The surface this nanobody covered, on a bacterial nucleotidyltransferase family protein, was a patchwork of short helices, strands and loops, with exposed phenylalanines and leucines lying beside acidic side chains. All structures and outcomes here were computed, and none was checked by experiment.

Target sequence: MKTNHIKVKLPKQKIADFCRRHHIRKLAVFGSALREDFRPDSDLDVLVEFEPGRTPGLAFFGMEQELSELLGRKVDLNTPQFLSSYFRDQVLAEAEVQYAEP

Starting nanobody: QVQLVESGGGLVQAGGSLRLSCAASGNVRIIRAAGWYRQTPGSQRELVATIIWDDDNPAGNTNYVDSVKGRFTISGDNAKNTVYLQMSSLKPEDTAVYYCNLKLAYDPDAERTRYWGQGTQVTVSS

Folding the sequences together gives this model.
């Protein structure tokens, strides 16, 4: 279910271009960017799901920096497996999708 | 809070070996990924090795840049919250400050999930 809780404006076209270059099928925002206490210096919690068979390898570490530069804000990049199993289902349910492959 | 300390650097002759350690202390949660970077003066830090743990790869899925493949091995010991870089067949061009970077599992109460160490110097003489 989509909600309008995101507290920051994101450049959708730049995100789509980034996702296509990195074989990302879905990119979403979660965490503090969905809450009232989000600050100008807050990290942006980003969740990505890759196309099947596209493990990131070395590229994962570079993607976080690249996306941070693209958005002008420090990004905390995650996949579903990087989420604590205790919080995983909640995070996946509340995340606000910014890009999805058709 | 989490603090990372690298150790194991030093001076070694070409062809020699060193083992770097990156120990995490404090409120350490599950480590999901780690990377070793290196930096020479006047350059940006460059990634050299990564390890990523997930349910399909409990021992860790490793990746290396071409210049260190077959010579460097990244590994981790979850019981000690420590990541290692075993360096063999060292060359003068491996001379750099080496930094570890850890990515911890997301927790809504934690301020961040990515941490850097202070660096350890590796010097390889001819």
């Amino acid at each position: 279910m989509k909600t309008n809780h995101i507290k920051v404006k994101l450049p959708k076209q730049k995100i789509a271009d980034f996702c296509r270059r990195h074989h990302i099928r879905k990119l979403a925002v979660f965490g503090s960017a969905l809450r009232e206490d989000f600050r100008p210096d807050s990290d942006l919690d980003v969740l990505v799901e890759f196309e099947p068979g596209r493990t990131p390898g070395l590229a994962f570490f570079g993607m976080e920096q690249e996306l941070s530069e693209l958005l002008g804000r420090k990004v905390d990049l995650n996949t579903p497996q990087f989420l604590s199993s205790y919080f995983r289902d909640q995070v996946l349910a509340e995340a606000e999708v910014q890009y999805a492959e058709p | 809070q989490v603090q990372l300390v690298e150790s194991g650097g030093g001076l070694v002759q070409a062809g020699g070996s060193l083992r770097l350690s990156c120990a995490a202390s404090g409120n350490v949660r599950i480590i999901r990924a780690a990377g070793w970077y290196r930096q020479t003066p006047g350059s940006q830090r460059e990634l050299v090795a990564t390890i990523i743990w997930d349910d399909d790869n409990p021992a860790g899925n490793t990746n290396y840049v071409d210049s260190v493949k077959g010579r460097f091995t990244i590994s981790g010991d979850n019981a000690k919250n420590t990541v290692y870089l075993q360096m063999s067949s060292l060359k003068p061009e491996d001379t750099a400050v080496y930094y570890c970077n850890l990515k911890l599992a997301y927790d809504p109460d934690a301020e961040r999930t990515r941490y850097w160490g202070q660096g350890t110097q590796v010097t390889v003489s001819s």

Numbering runs sequentially along each chain and follows no antibody scheme. At the start, the binder's CDR2 and nearby framework covered the target's Leu58 and Phe61, CDR1 met Phe82, and CDR3 stretched from Glu64 and Asp76 to Phe87. Each variant was built on the working design, meaning the best so far, and compared with it.

The first variant combined three CDR3 changes: Lys103 to Ser, Pro108 to Ala and Glu111 to Gln. Lys103 had formed salt bridges with the target's Glu64 and Asp76, hydrogen-bonded to the Leu77 backbone and leaned on Phe82. Pro108 had rested on Phe87, and Glu111 had only grazed Asp43. This was a poorer predicted binder. Ala108 still reached Phe87, but Ser103 and Gln111 made no lasting contact, and the binder's Arg32 and Tyr106 lost hydrogen bonds to the target backbone. Losing the lysine was the likeliest cause, although it was not tested alone.

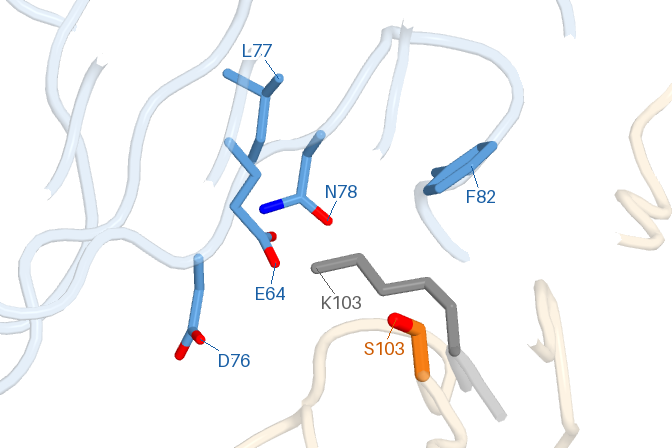
Lys103 to Ser near the target's Glu64, Asp76, Leu77 and Phe82, with the old side chain gray, the new one orange and target residues blue. Only one of the repeated predictions is pictured each time, with dashes for its possible hydrogen bonds; only those that persist from model to model count as bonds in the text.

Pro108, the binder's contact with Phe87, was then changed to Glu by itself. Predicted binding stayed about the same. The glutamate kept that contact and added a hydrogen bond to the target's Gln90, while the binder's Arg32 lost one to Leu83. The proline ring seemed dispensable.

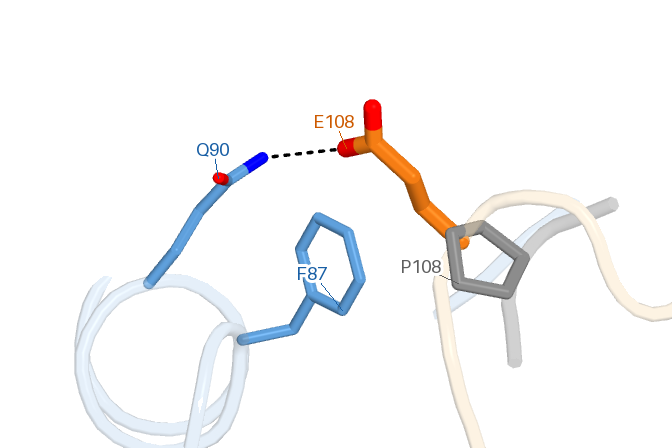
Pro108 to Glu beside the target's Phe87 and Gln90.

Tyr106 to Phe removed the hydroxyl from a CDR3 residue that lay against the target's Phe30, Leu83 and Val91 and paired backbone to backbone with Phe82. The result was a comparable predicted binder. Phenylalanine kept those contacts and added a backbone bond with Ser84, so the hydroxyl apparently contributed little.

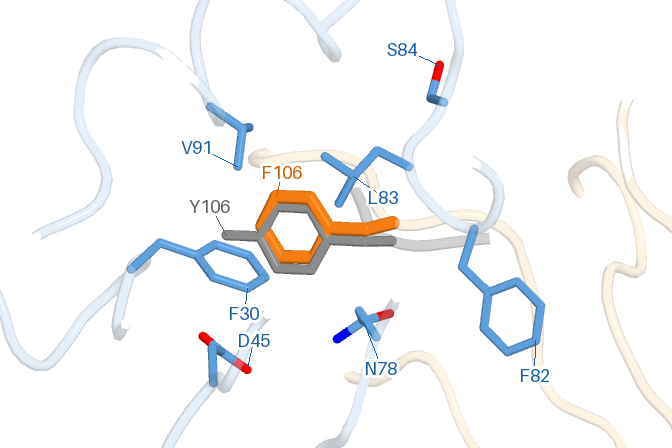
Tyr106 to Phe among target residues including Phe30, Phe82, Leu83 and Val91.

Another variant joined Tyr106 to Phe with Lys103 to Asn and Ala105 to Ile, again replacing the lysine that bridged Glu64 and Asp76, along with an alanine that touched the target's Ser84. It came out a poorer predicted binder. Asn103 managed only a hydrogen bond to Asp76, Ile105 stayed on Ser84, and Phe106 shifted toward Gly31 and Asp45, losing its backbone pairing. Since Phe106 alone had been neutral, suspicion fell on the missing charge, the bulkier isoleucine, or both.

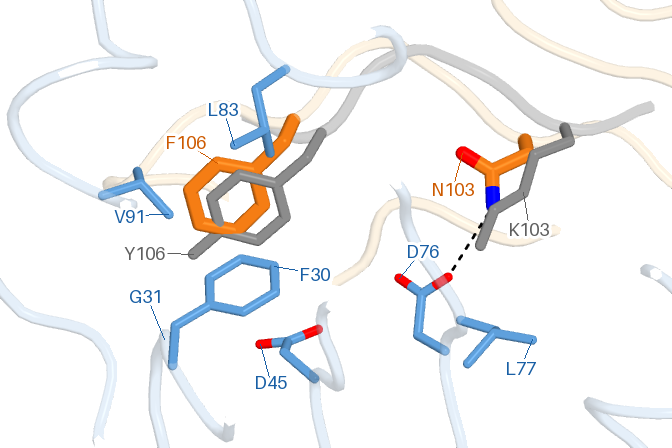
Tyr106 to Phe and Lys103 to Asn, with the target's Phe30, Gly31, Asp45 and Asp76.

In CDR1, Gly35 to Ala added a methyl group where the binder had just brushed the target's Phe61. It was neither a better nor a poorer predicted binder. The alanine did settle against Phe61, but so small a contact may have counted for little. The starting sequence remained the working design.

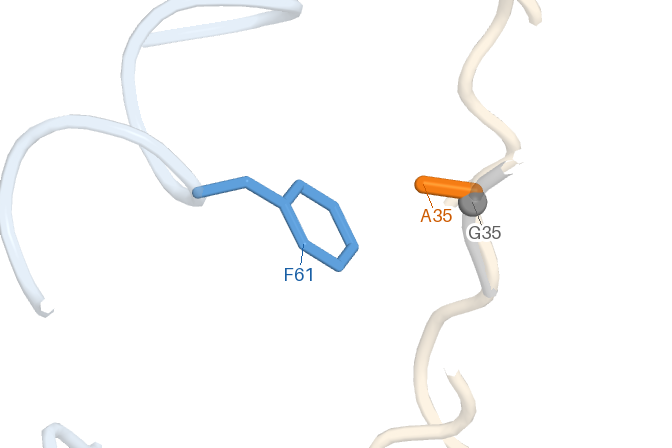
Gly35 to Ala next to the target's Phe61.

Tyr106 to Lys put a flexible, positive side chain in place of the ring that touched the target's Phe30, Leu83 and Val91. This variant was a better predicted binder and became the working design. The lysine still lay along Phe30 and Leu83, kept the backbone pairing with Phe82, and now formed salt bridges with Asp45 and Asp76. It also bonded to the Ser84 backbone, but phenylalanine had done that without benefit, so the charge was the more plausible explanation. Lysine suits such a site because its hydrocarbon stem can cover greasy residues while its tip reaches carboxylates.

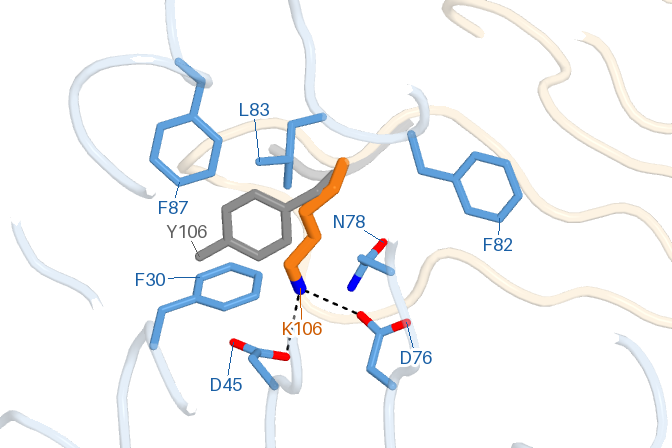
Tyr106 to Lys with the target's Asp45, Asp76, Phe30 and Leu83.

In CDR2, Asp54, which had touched only the target's Gln81, was changed to Tyr. That gave a better predicted binder, and the change was carried forward. The ring fitted against the target's Phe50, Thr55, Pro56 and Thr79, with a hydrogen bond to the Pro56 backbone, while the binder's Asp56 picked up a hydrogen bond to Gln81. The tyrosine appeared to fill a patch that the short aspartate had left uncovered.

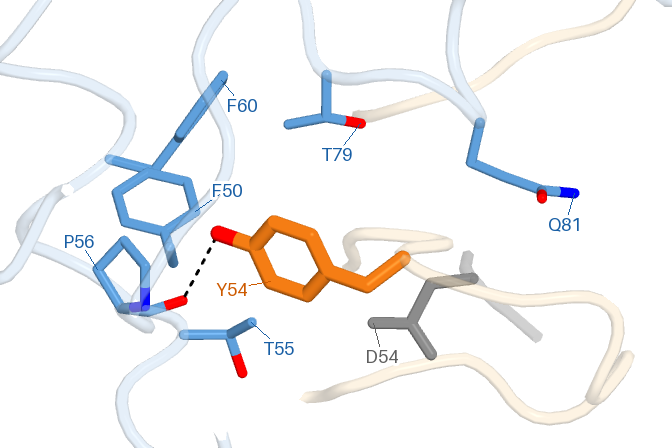
Asp54 to Tyr with the target's Phe50, Thr55, Pro56, Thr79 and Gln81.

Thr50 to Trp, Asp55 to Leu and Pro108 to Tyr were tried together. In the binder, Thr50 had sat on Leu58 and Phe61, the Asp55 backbone had bonded to Gln81, and Pro108 had met Phe87. The combination was a far poorer predicted binder. Trp50 touched Gly57, Leu58 and Phe61, Leu55 made only glancing contact, and Tyr108 reached Phe87 and Gln90. Meanwhile the binder's Ile52 lost the target's Phe60 and Phe61, and Tyr54 lost Pro56. The tryptophan may have wedged CDR2 away, though no single change could be blamed.

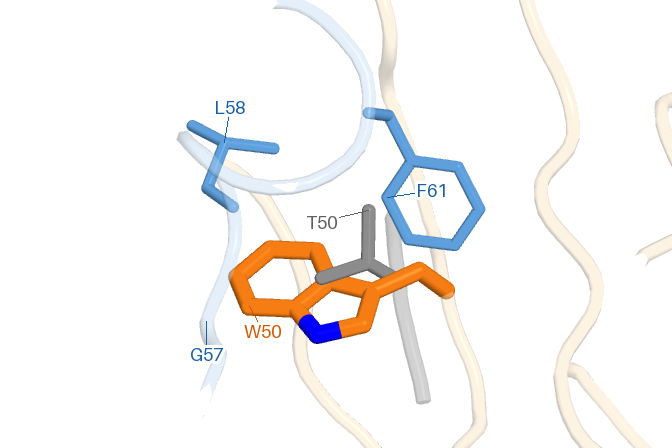
Thr50 to Trp against the target's Gly57, Leu58 and Phe61.

Asp107 to Gly removed a CDR3 side chain at a position that by then hydrogen-bonded to the target's Ser84 and Tyr86. Predicted binding was essentially unchanged. Glycine only skimmed Ser84 and Phe87, suggesting that those bonds had been worth little, as is common where water can take their place.

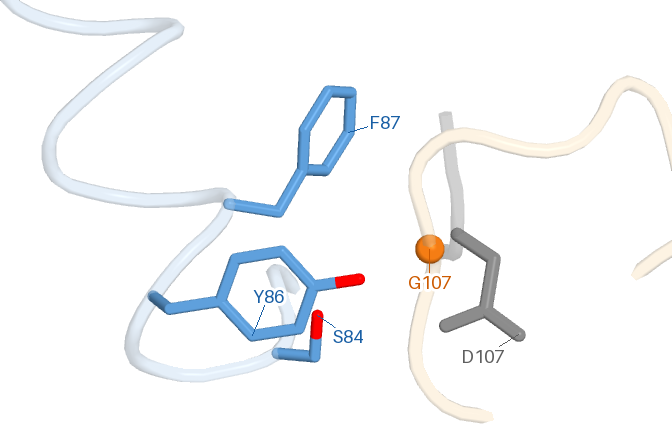
Asp107 to Gly near the target's Ser84, Tyr86 and Phe87.

Asp107 to Trp put a large ring in place of the same partner of Ser84 and Tyr86. This too was an equivalent predicted binder. Tryptophan simply rested on the target's Ser84, so the position seemed to have room to spare and little to reward extra bulk.

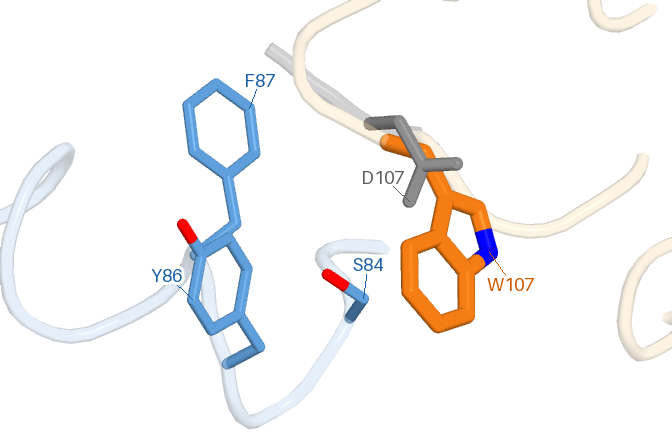
Asp107 to Trp beside the target's Ser84, Tyr86 and Phe87.

Tyr54 to Leu replaced the binder's ring on the patch formed by Phe50, Thr55, Pro56 and Thr79. The variant was a poorer predicted binder. Leucine touched only Thr55 and Phe82, the bond to the Pro56 backbone disappeared, and the binder's Asp55 and Asp56 both let go of Gln81. Hydrophobicity alone seemed insufficient here, and tyrosine's reach, flat face or hydroxyl probably mattered.

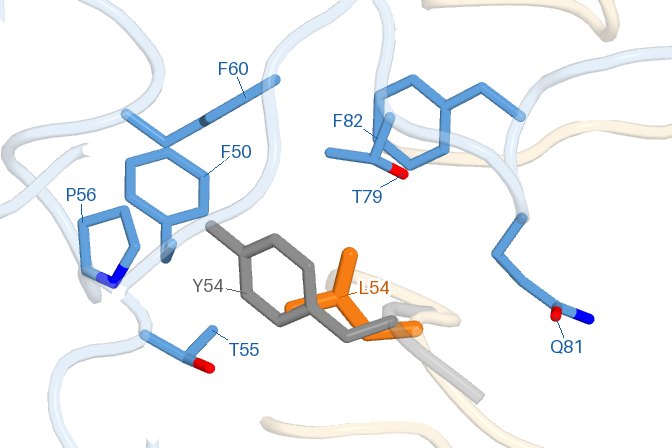
Tyr54 to Leu with the target's Phe50, Thr55, Pro56, Thr79 and Phe82.

With Pro108 to Leu, the binder offered the target's Phe87 a larger aliphatic neighbor. It made no real difference to predicted binding. Leucine held the same contact and found no new partner.

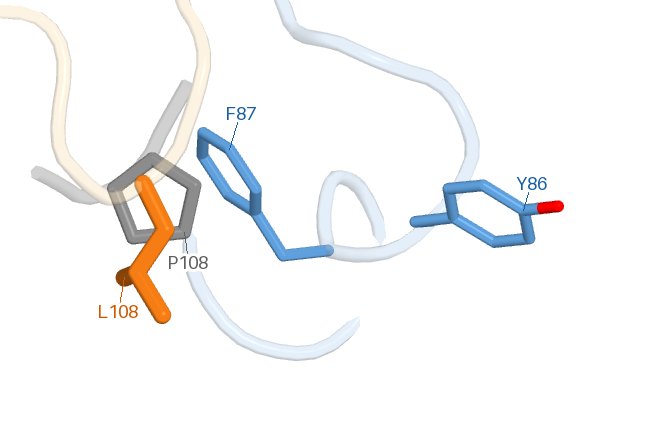
Pro108 to Leu next to the target's Tyr86 and Phe87.

Pro108 to Glu was also retried at that Phe87 contact, now with Lys106 and Tyr54 in the binder. Once more it was a similar predicted binder. Glutamate touched Phe87, this time without bonding to Gln90, which reinforced the impression that position 108 cared little about side chain chemistry.

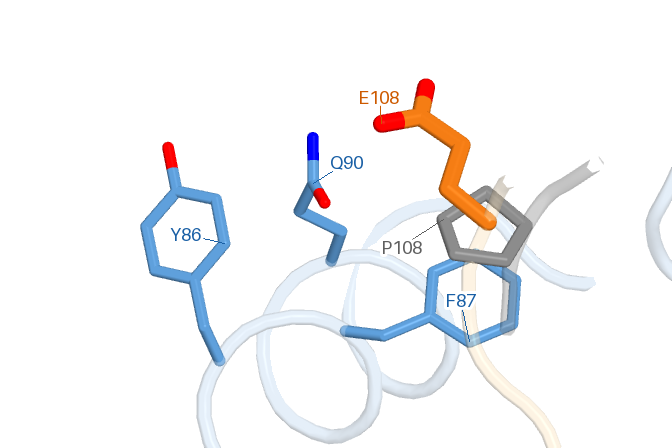
Pro108 to Glu with the target's Tyr86, Phe87 and Gln90.

One variant combined Tyr54 to Ser, Asp56 to Leu and Arg114 to Ser. These binder residues had supplied, respectively, the ring on the Pro56 patch, a hydrogen bond to Gln81 and a salt bridge with Glu64. A far poorer predicted binder resulted. Ser54 touched only Gln81, Leu56 had no stable partner, and Ser114 hardly reached Glu64. Losing the tyrosine probably contributed, given the leucine result, but the individual shares could not be separated.

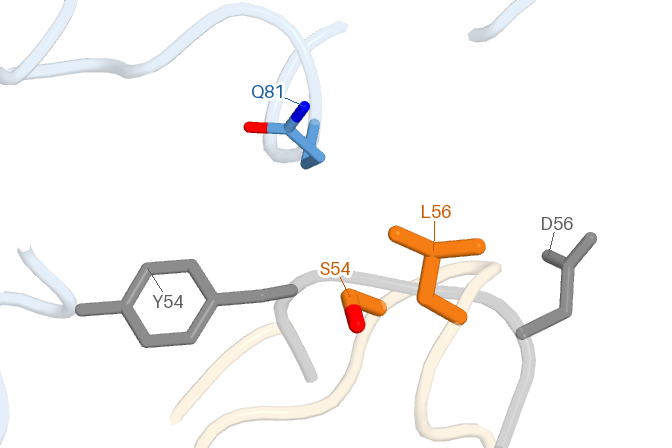
Tyr54 to Ser and Asp56 to Leu near the target's Gln81, with the old binder laid onto the new pose.

Ile52 to Val trimmed one carbon from a CDR2 residue nestled among the target's Phe60, Phe61 and Phe82. The change made a poorer predicted binder. Valine kept Phe61 and Phe82 but missed Phe60, and the binder's Tyr54 slipped off Pro56 and Thr79. Isoleucine's extra length likely both filled the aromatic cluster and helped seat the loop.

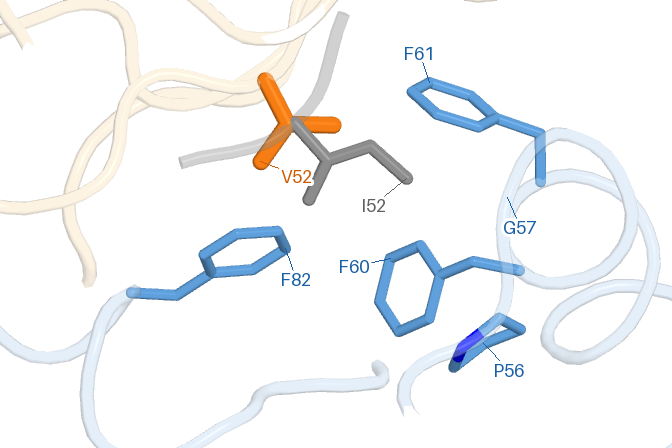
Ile52 to Val among the target's Pro56, Phe60, Phe61 and Phe82.

Asp107 to Ser, Pro108 to Gly and Arg114 to Trp were combined in CDR3. The old residues had bonded to the target's Ser84 and Tyr86, rested on Phe87 and formed a salt bridge with Glu64, respectively. This was a better predicted binder, and all three changes were kept. Ser107 bonded to Ser84, Gly108 made little contact, and Trp114 lay against Phe61 while hydrogen-bonding to Glu64. The binder's Asp109 gained a salt bridge with the target's Arg35, despite nearing the like-charged Asp45, and Lys103 lost its bridge to Glu64. The tryptophan's packing or a more flexible loop could have been responsible, but neither was isolated.

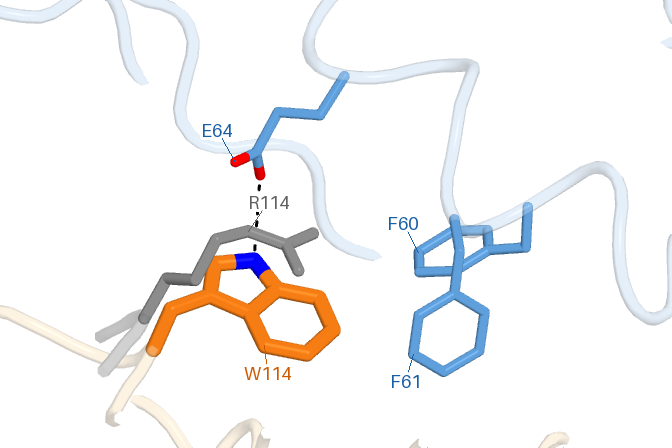
Arg114 to Trp with the target's Phe60, Phe61 and Glu64.

That variant was the best overall, a far better predicted binder than the start, with a confidently modelled interface. It carried Asp54 to Tyr, Tyr106 to Lys, Asp107 to Ser, Pro108 to Gly and Arg114 to Trp.

Final nanobody: QVQLVESGGGLVQAGGSLRLSCAASGNVRIIRAAGWYRQTPGSQRELVATIIWYDDNPAGNTNYVDSVKGRFTISGDNAKNTVYLQMSSLKPEDTAVYYCNLKLAKSGDAERTWYWGQGTQVTVSS

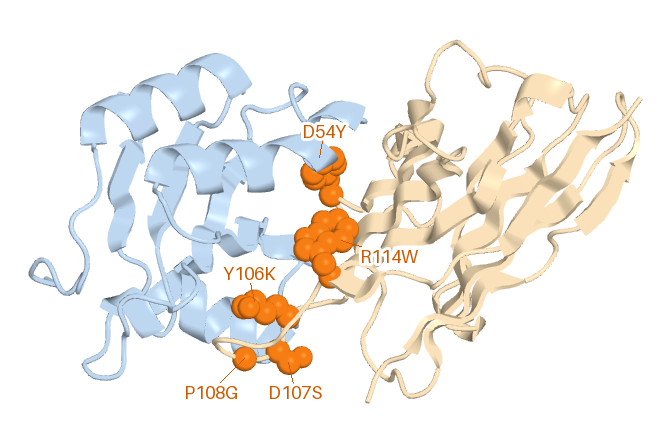
The whole final complex, with the target pale blue, the binder pale orange and side chains that differ from the start as orange spheres.

Taken together, the predictions favored long, positive side chains facing the target's Asp45 and Asp76: lysine at binder position 106 and, on less direct evidence, at 103. They favored tyrosine at 54 for the patch around the target's Pro56, and isoleucine at 52 among Phe60, Phe61 and Phe82. The binder's Leu47 and Thr50 covered Leu58 and Phe61 and its Arg32 bonded to the Gln81 backbone, while tryptophan at 114 had support only as part of a combination. Positions 107 and 108 tolerated varied side chains. The changes to avoid were shrinking 52 or 54 and, more tentatively, removing the charge at 103 or crowding position 50 with a large ring.